# Designing an antibody Fv against an ANR family transcriptional regulator

The target is an ANR family transcriptional regulator from Enterobacterales: MAFINNDSPLYFRAARDAIRLEQAGKYFEAATAWLQAHRLARTRNNQIWSERRSDFCMKQLKREMYKGTSNEQST

The starting Fv, with heavy (HC) and light (LC) chains each numbered sequentially: VH: EVQLVQSGAEVKKPGESLKISCKGSGYTSTRILVGWVRQMPGKGLEWMGIIFPYYEVTRYSPSFQGQVTISADKSITTAYLQWSSLKASDTAMYYCARDYNYIPYAYWGQGTLVTVSS VL: DIVMTQTPLSSPVTLGQPASISCRSSQSFGEDYRLLLLSWLQQRPGQPPRLLIYDASTRFSGVPDRFSGSGAGTDFTLKISRVEAEDVGVYYCMQTNEWPYTFGGGTKVEIK

A model of the two together, with the target as the first chain:
């Protein structure tokens, strides 16, 4: 991932939390955490990146819901 | 600029269905989040759930899971809250709220009073 | 669920005097430097709630500077430096850090 390092500490903290949620497969929570990172980002690259990650998480969540099986868990 | 206009007050009997609406205007993004909040007479605020209308994804408070349905139309301008079978205990004011620039619950609708009585 | 406990339940205040409202969460929102997604709402009689403060201490657009928020960890405070007649209403804290989102029980500010 290519991030510009001259952003706010709160952006990186929010992004770190969003990454942990995403890696845990908690895509709704991760997507909302990426939106928090987005509003805290000062650089355009990080604004675009966090928005794209939020979109990715929501698409993953919708794909899992679309499969509709009892064997897949969305918790 | 951003406005949330809810459908009008409802007087219903137990067992009837109901669908109320929350129409927003002044959107600047497709990634809006809409929440629904209940306030029973003389009581505090209770979070019911949230919808991300663009993706048609919802999350419910455990207290309301299975009790109501939150949805949105394809244009993402209107969110809905519905009951298949109302109870007298559903008598309350219902508010919708949405984010602004991802600031949570920045704007609120005027409320919809739902009265359910025998 | 994170329980948000507000004190006092009622705060009668003389016009022009300060008011202070406390909100305590049942869990810290994380380590000392975690994002504080803690909001304060005002509900005037007969009106919908209105956002006053977000991120624990940031005033929302159009909110008078007599309102201020502070706190971290589990303890948060809303202060009104000089209460005016239009400040009568019920104040709620709300957390959006963790699922499910939760409100405090409310604090009624009234003029005595």
């Amino acid at each position: 991932m290519a991030f510009i390092n001259n952003d706010s500490p709160l952006y990186f903290r929010a992004a770190r939390d969003a990454i942990r949620l995403e890696q845990a497969g908690k895509y709704f929570e991760a997507a909302t955490a990426w939106l928090q990172a987005h509003r805290l980002a000062r650089t355009r690259n990080n604004q675009i990146w966090s928005e794209r990650r939020s979109d990715f998480c929501m698409k993953q969540l919708k794909r899992e819901m679309y499969k509709g099986t009892s064997n897949e868990q969305s918790t | 600029e951003v406005q949330l206009v809810q459908s009008g007050a409802e007087v219903k009997k137990p067992g009837e269905s109901l669908k109320i609406s929350c129409k927003g205007s002044g959107y600047t993004s497709t990634r809006i989040l809409v929440g629904w909040v209940r306030q029973m007479p003389g009581k505090g605020l209770e979070w019911m759930g949230i919808i991300f209308p663009y993706y048609e994804v919802t999350r419910y408070s455990p207290s309301f899971q299975g009790q109501v349905t939150i949805s949105a139309d394809k244009s993402i301008t209107t969110a809905y809250l519905q009951w298949s079978s109302l109870k007298a205990s559903d008598t309350a004011m219902y508010y919708c709220a949405r984010d602004y620039n991802y600031i949570p619950y920045a704007y609120w609708g005027q409320g919809t009073l739902v009265t359910v009585s025998s | 669920d994170i329980v948000m406990t507000q004190t006092p339940l009622s705060s009668p205040v003389t016009l022009g005097q300060p008011a202070s409202i406390s909100c305590r969460s049942s869990q810290s929102f994380g380590e000392d430097y975690r994002l504080l997604l803690l909001s304060w709402l005002q509900q005037r009689p007969g009106q919908p709630p209105r956002l006053l403060i977000y991120d624990a201490s940031t005033r929302f657009s159009g909110v008078p500077d007599r309102f201020s928020g502070s706190g971290a960890g589990t303890d948060f405070t809303l202060k009104i430096s000089r209460v005016e007649a239009e400040d009568v209403g019920v104040y709620y804290c709300m957390q959006t850090n963790e699922w499910p989102y939760t409100f405090g029980g409310g604090t009624k500010v009234e003029i005595k």

All structures and effects described here come from computational prediction, not from measurement.

## The light-chain loops and their heavy-chain neighbours

What happens in CDR-L1 with LC Arg34 to Gly and LC Leu35 to Pro? Predicted binding is essentially unchanged, so the starting design remains the template, the best design so far. Gly34 lacks the arginine's backbone hydrogen bond to target Arg13, while proline lies against target Ala14 and Leu40 just as leucine does.

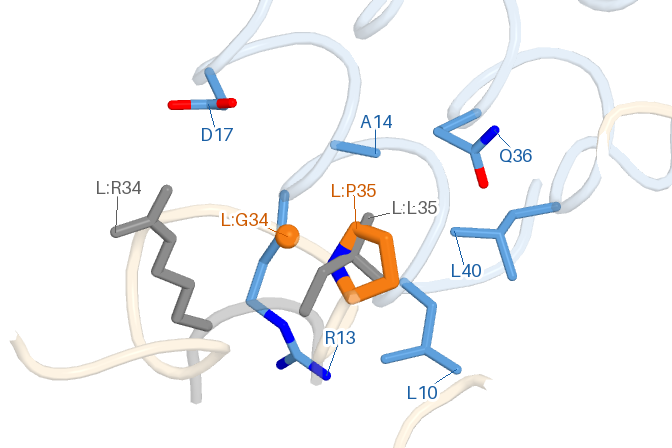
LC Arg34 to Gly and Leu35 to Pro near target Arg13, Ala14 and Leu40, with old side chains gray, new ones orange and target residues blue. Only one of the repeated predictions is pictured each time, with dashes for its possible hydrogen bonds; the text goes by what most predictions agree on, which may be fewer bonds.

How does a candidate with HC Arg59 to Ser and LC Leu37 to Ile fare? Predicted affinity decreases, and the template stays. In CDR-H2, serine still touches target Phe28 but cannot form the arginine's salt bridge to target Glu29. Isoleucine preserves the CDR-L1 contact with target Gln36, making the serine the likelier cause, though neither substitution is tested alone.

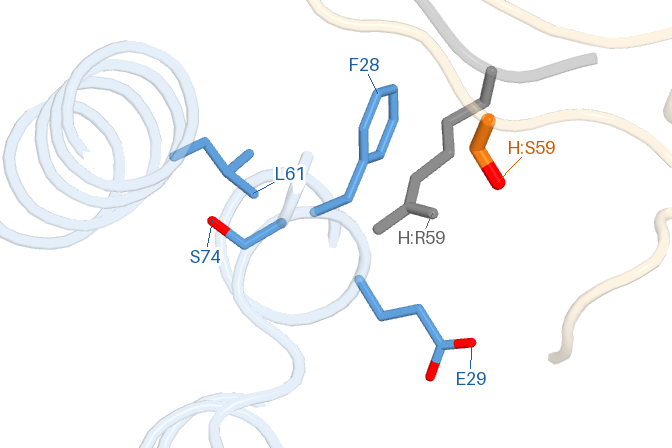
HC Arg59 to Ser beside target Phe28 and Glu29.

What follows from HC Tyr102 to Gly together with LC Leu35 to Pro? The modelled interaction gets stronger, and both substitutions enter the template. In CDR-H3, tyrosine rests against target Leu35, His38 and Arg39, with a backbone hydrogen bond to target Gln36. Glycine gives up that packing but has backbone bonds to both Gln36 and Arg39, perhaps because the loop can settle closer to the helix. The proline still meets target Ala14 and may share the credit.

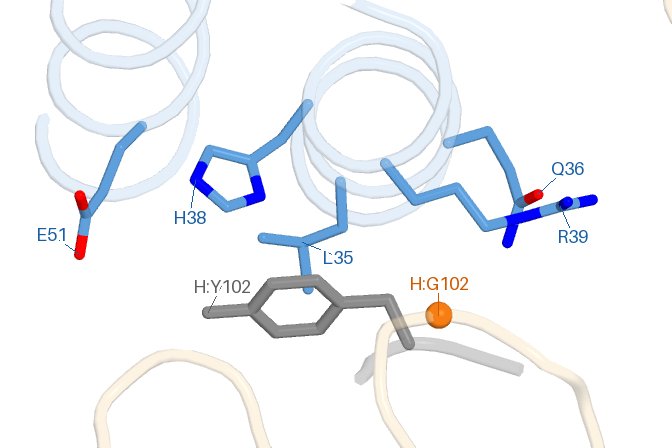
HC Tyr102 to Gly among target Leu35, Gln36, His38 and Arg39.

Does HC Asp99 to Asn, in CDR-H3, make a difference? It is expected to enhance affinity and is carried forward. Neither residue has a lasting contact with the target, but elsewhere HC Leu33 now meets target Thr32, LC Tyr33 meets target Arg20, and LC Trp99 meets target Phe28. Removing a negative charge while keeping the shape may help indirectly, by altering how the loops sit.

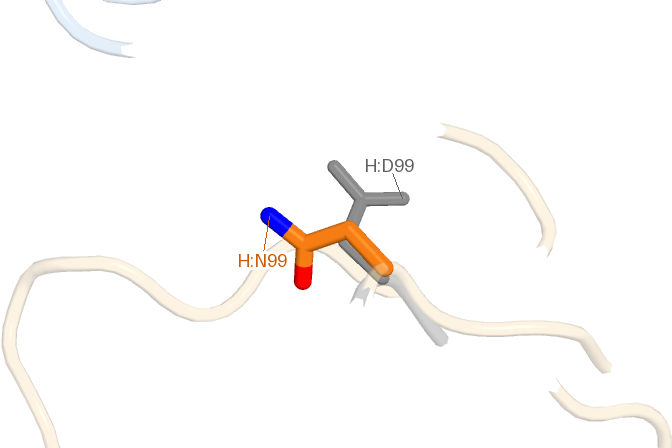
HC Asp99 to Asn, with no target residue near enough to show.

What comes of combining HC Val57 to Phe, HC Thr58 to Gln and LC Asp55 to Glu? Predicted binding is sharply reduced, and the candidate is set aside. Phenylalanine touches the same target residues as valine, including Phe28, Met58 and Leu61, while HC position 58 stays peripheral. In CDR-L2, the longer glutamate loses the aspartate's salt bridge to target Arg39. That loss may contribute, as may the ring's extra bulk.

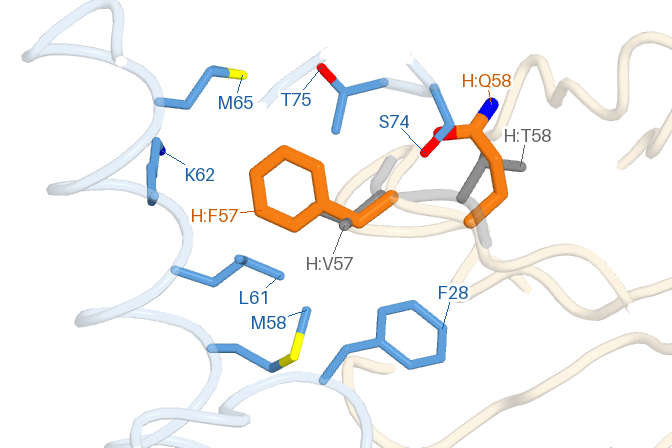
HC Val57 to Phe and Thr58 to Gln near target Phe28, Met58, Leu61, Lys62 and Met65.

How do HC Thr58 to Val, LC Gly30 to Leu and LC Asp32 to Leu act together? The modelled interaction gets weaker, so none is kept. LC Gly30 and Asp32 have backbone hydrogen bonds to target Arg13, and Asp32 has another to target Arg16. Neither leucine holds a contact, so hydrophobic groups may suit this charged edge poorly. The valine, like the threonine, only grazes target Phe28.

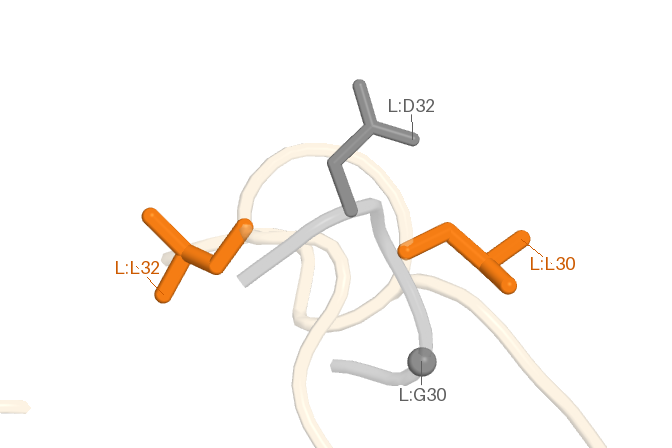
LC Gly30 to Leu and Asp32 to Leu, with the old binder overlaid on the new pose and no target residue in range.

What does LC Asp32 to Glu do alone? Predicted affinity holds about level, and the template is retained. The backbone bonds from this position to target Arg13 and Arg16 disappear, while LC Pro35 gains contact with target Leu40. Those bonds seem dispensable, so their loss alone is unlikely to explain the previous candidate.

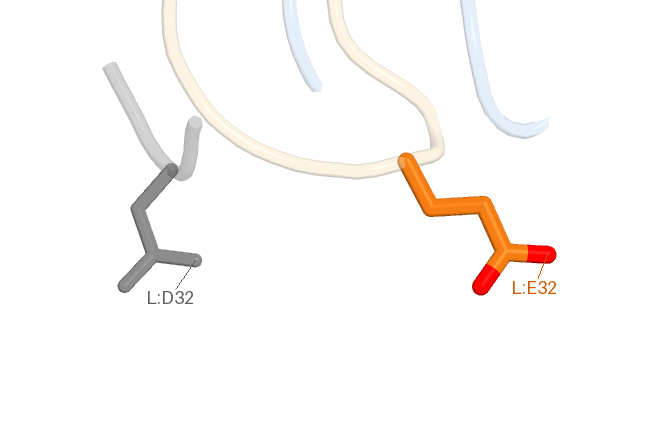
LC Asp32 to Glu, with the old binder overlaid on the new pose and no target residue in range.

And LC Thr58 to Asn, in CDR-L2? Predicted binding is about the same, and threonine stays. Neither residue engages the target consistently, which fits a mild polar exchange outside the contact surface.

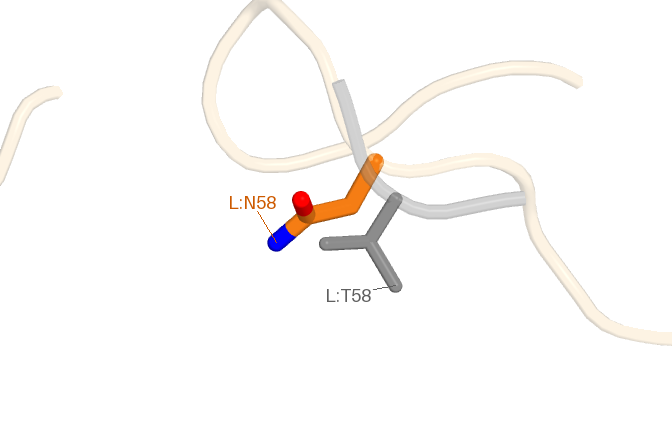
LC Thr58 to Asn, with no target residue close enough to draw.

## The heavy-chain loops against the target helices

What is the effect of HC Phe52 to Val, HC Gly102 to Arg and LC Glu31 to Gln? Predicted affinity decreases steeply, and the template stands. In CDR-H2, Phe52 spans target Phe28, Ala31, Thr32, Leu35 and Met58, whereas valine reaches only Met58. Arginine lies against the like-charged target Arg39 without the glycine's backbone bonds, and glutamine loses a backbone bond to target Arg13. The binder also shifts position. Uncovering the largely hydrophobic patch is a plausible cause, but the three effects cannot be separated.

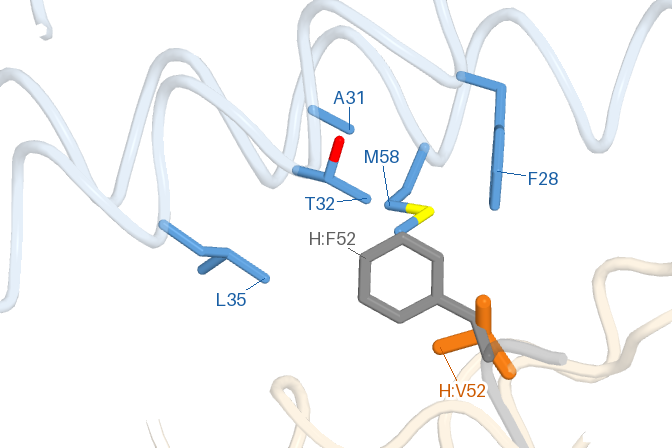
HC Phe52 to Val facing target Phe28, Ala31, Thr32, Leu35 and Met58.

How does the interface respond to HC Arg31 to Lys and HC Arg59 to Met? The pair is expected to reduce affinity and is dropped. In CDR-H1, Arg31 leans on target Leu35 and His38 and forms a salt bridge with target Glu51. Lysine loses His38 and pairs with target Asp55 instead, as the binder moves. Methionine keeps the contact with target Phe28. Arginine's broad, flat charged group may matter at either site.

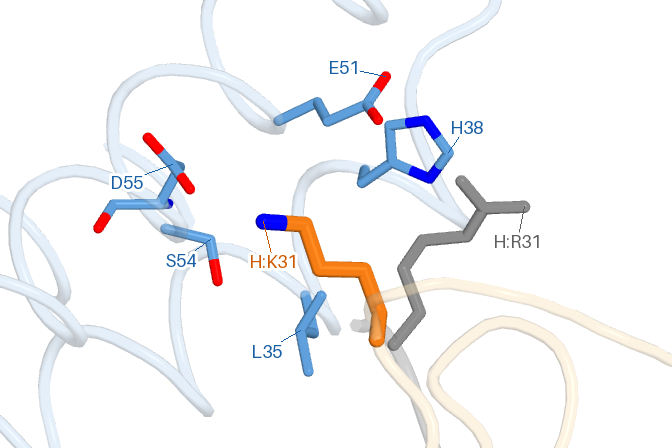
HC Arg31 to Lys near target Leu35, His38, Glu51 and Asp55.

What about HC Leu33 to Gln, also in CDR-H1? The modelled interaction is about as strong as before, and leucine remains. Leucine touches target Phe28 and Thr32, while glutamine hydrogen bonds to Thr32. Threonine offers both a methyl and a hydroxyl group, so a polar contact may make up for the lost packing.

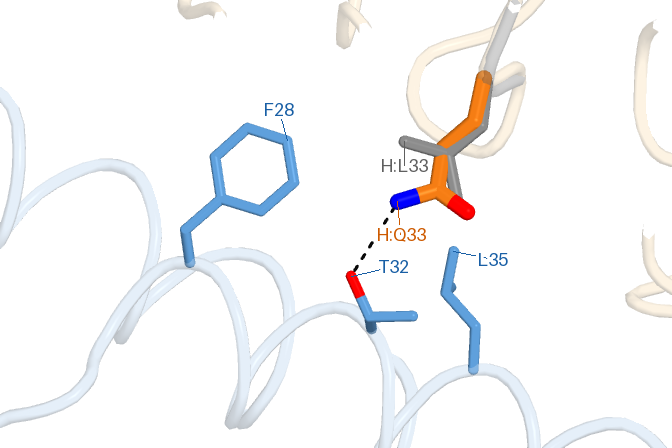
HC Leu33 to Gln beside target Phe28, Thr32 and Leu35.

Where do HC Tyr55 to Phe, HC Arg59 to Lys and HC Gly102 to Ser lead? The modelled interaction gets much weaker, and all are discarded. In CDR-H2, phenylalanine still covers target Asp55 and Met58 but lacks the hydroxyl that bonds to that aspartate. Lysine stays against target Phe28, and serine keeps the backbone bond to target Arg39 but not to Gln36. The missing hydrogen bonds may explain why such modest substitutions cost so much together.

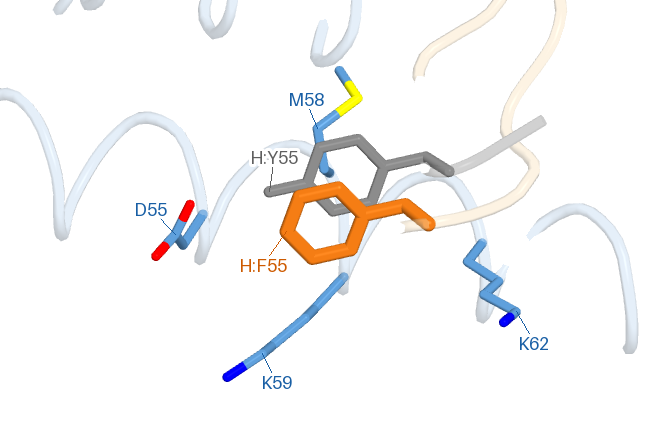
HC Tyr55 to Phe near target Asp55, Met58, Lys59 and Lys62.

What if HC Gly102 to Tyr and LC Pro35 to Leu restore two starting residues? Predicted binding is reduced, so glycine and proline stay. Tyrosine again covers target Leu35, His38 and Arg39 and adds a hydrogen bond to target Glu51, but the backbone bond to target Gln36 goes. Proline touches target Asp17 in this template, whereas leucine finds no stable partner. The glycine and proline pair is again preferred, despite the tyrosine's wider contacts.

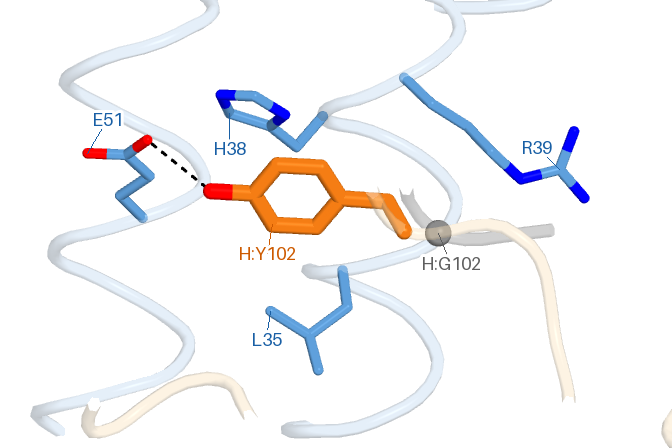
HC Gly102 to Tyr among target Leu35, His38, Arg39 and Glu51.

How does a candidate carrying HC Leu33 to Ile, HC Tyr55 to Val and LC Asp55 to Glu compare? It is expected to reduce affinity greatly and is not adopted. Valine retains target Met58 but loses the tyrosine's hydrogen bonds and packing with target Asp55 and Lys62. Isoleucine leaves target Phe28 and only brushes Thr32, and the binder repositions. Glutamate keeps the salt bridge to target Arg39 this time, which points toward the HC substitutions without proving them responsible.

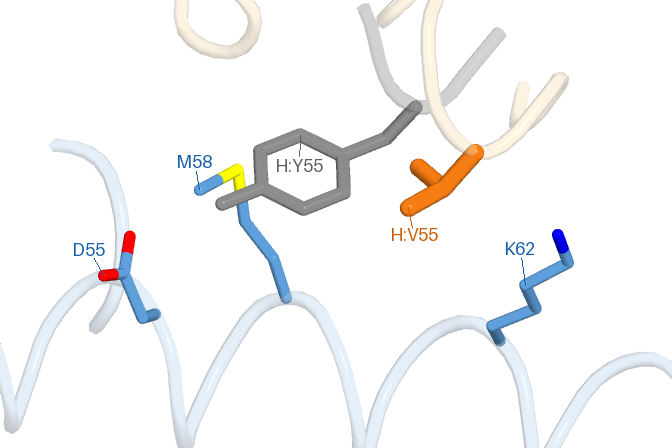
HC Tyr55 to Val beside target Asp55, Met58 and Lys62.

## Around target Phe28

What results from HC Thr28 to Ile, LC Asp32 to Glu and LC Trp99 to Leu? Predicted affinity increases, and this candidate becomes the template. In CDR-L3, leucine contacts target Phe28 and Glu29 as tryptophan does. HC position 28 has no persistent contact either way, and glutamate again gives up the backbone bonds to target Arg13 and Arg16. Since the glutamate alone makes little difference, one or both of the others probably matter, but the contacts do not explain the gain.

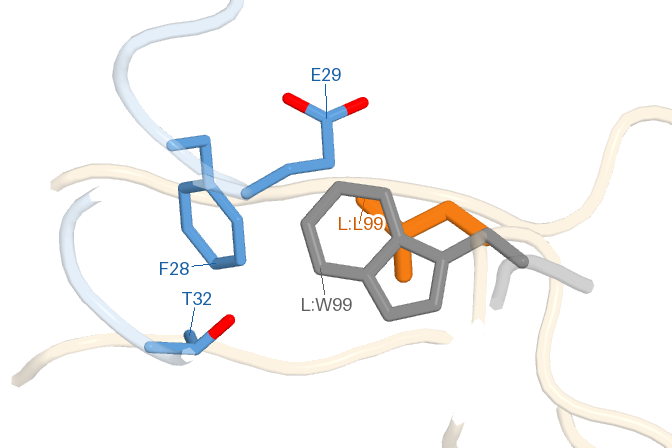
LC Trp99 to Leu near target Phe28, Glu29 and Thr32.

What do HC Ile50 to Trp and HC Ile103 to Tyr bring? The modelled interaction gets weaker, leaving the template as it is. Tryptophan meets target Phe28 as Ile50 does, and position 103 still only skims target Arg39. HC Arg59 regains its salt bridge to target Glu29, but HC Gly102 loses its backbone bond to target Gln36. The larger rings may disturb the neighbouring loops.

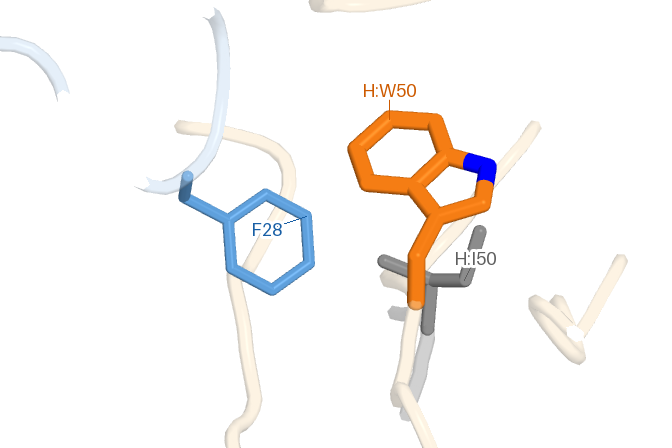
HC Ile50 to Trp beside target Phe28.

## The whole interface

The best design carries HC Thr28 to Ile, Asp99 to Asn and Tyr102 to Gly, with LC Asp32 to Glu, Leu35 to Pro and Trp99 to Leu. Its predicted binding is greatly improved over the start, and its interface is modelled with confidence.

Its sequence is: VH: EVQLVQSGAEVKKPGESLKISCKGSGYISTRILVGWVRQMPGKGLEWMGIIFPYYEVTRYSPSFQGQVTISADKSITTAYLQWSSLKASDTAMYYCARNYNGIPYAYWGQGTLVTVSS VL: DIVMTQTPLSSPVTLGQPASISCRSSQSFGEEYRPLLLSWLQQRPGQPPRLLIYDASTRFSGVPDRFSGSGAGTDFTLKISRVEAEDVGVYYCMQTNELPYTFGGGTKVEIK

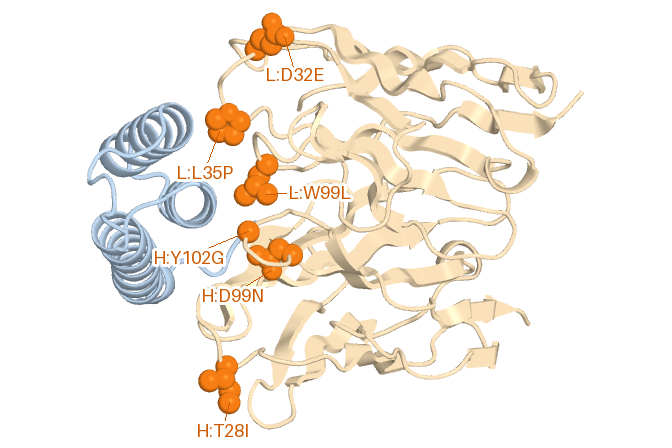
The final complex, with the target pale blue, the binder pale orange and side chains that differ from the start as orange spheres.

The predictions favor hydrophobic cover over target Phe28, Ala31, Leu35 and Met58. Aromatic HC Phe52 lies at the centre, with aliphatic HC Ile50, HC Val57 and LC Leu99 around target Phe28. HC position 33 accepts leucine or glutamine against target Thr32.

Around this patch, the preferred design pairs HC Arg31 with target Glu51, the HC Tyr55 hydroxyl with target Asp55, and LC Asp55 with target Arg39. The predictions also favor neutral asparagine at HC 99, and glycine at HC 102 together with proline at LC 35. CDR-L1 adds salt bridges from Glu31 to target Arg13 and from Arg34 to target Asp17, though its contacts vary readily.

The predictions discourage shrinking HC Phe52 or Tyr55, removing that tyrosine's hydroxyl, placing large rings at HC 50 or 57, replacing HC Arg31 or Arg59, lengthening LC Asp55, and putting leucines at LC 30 and 32. Each of these cautions comes from combined substitutions, so the cost of any one remains an inference.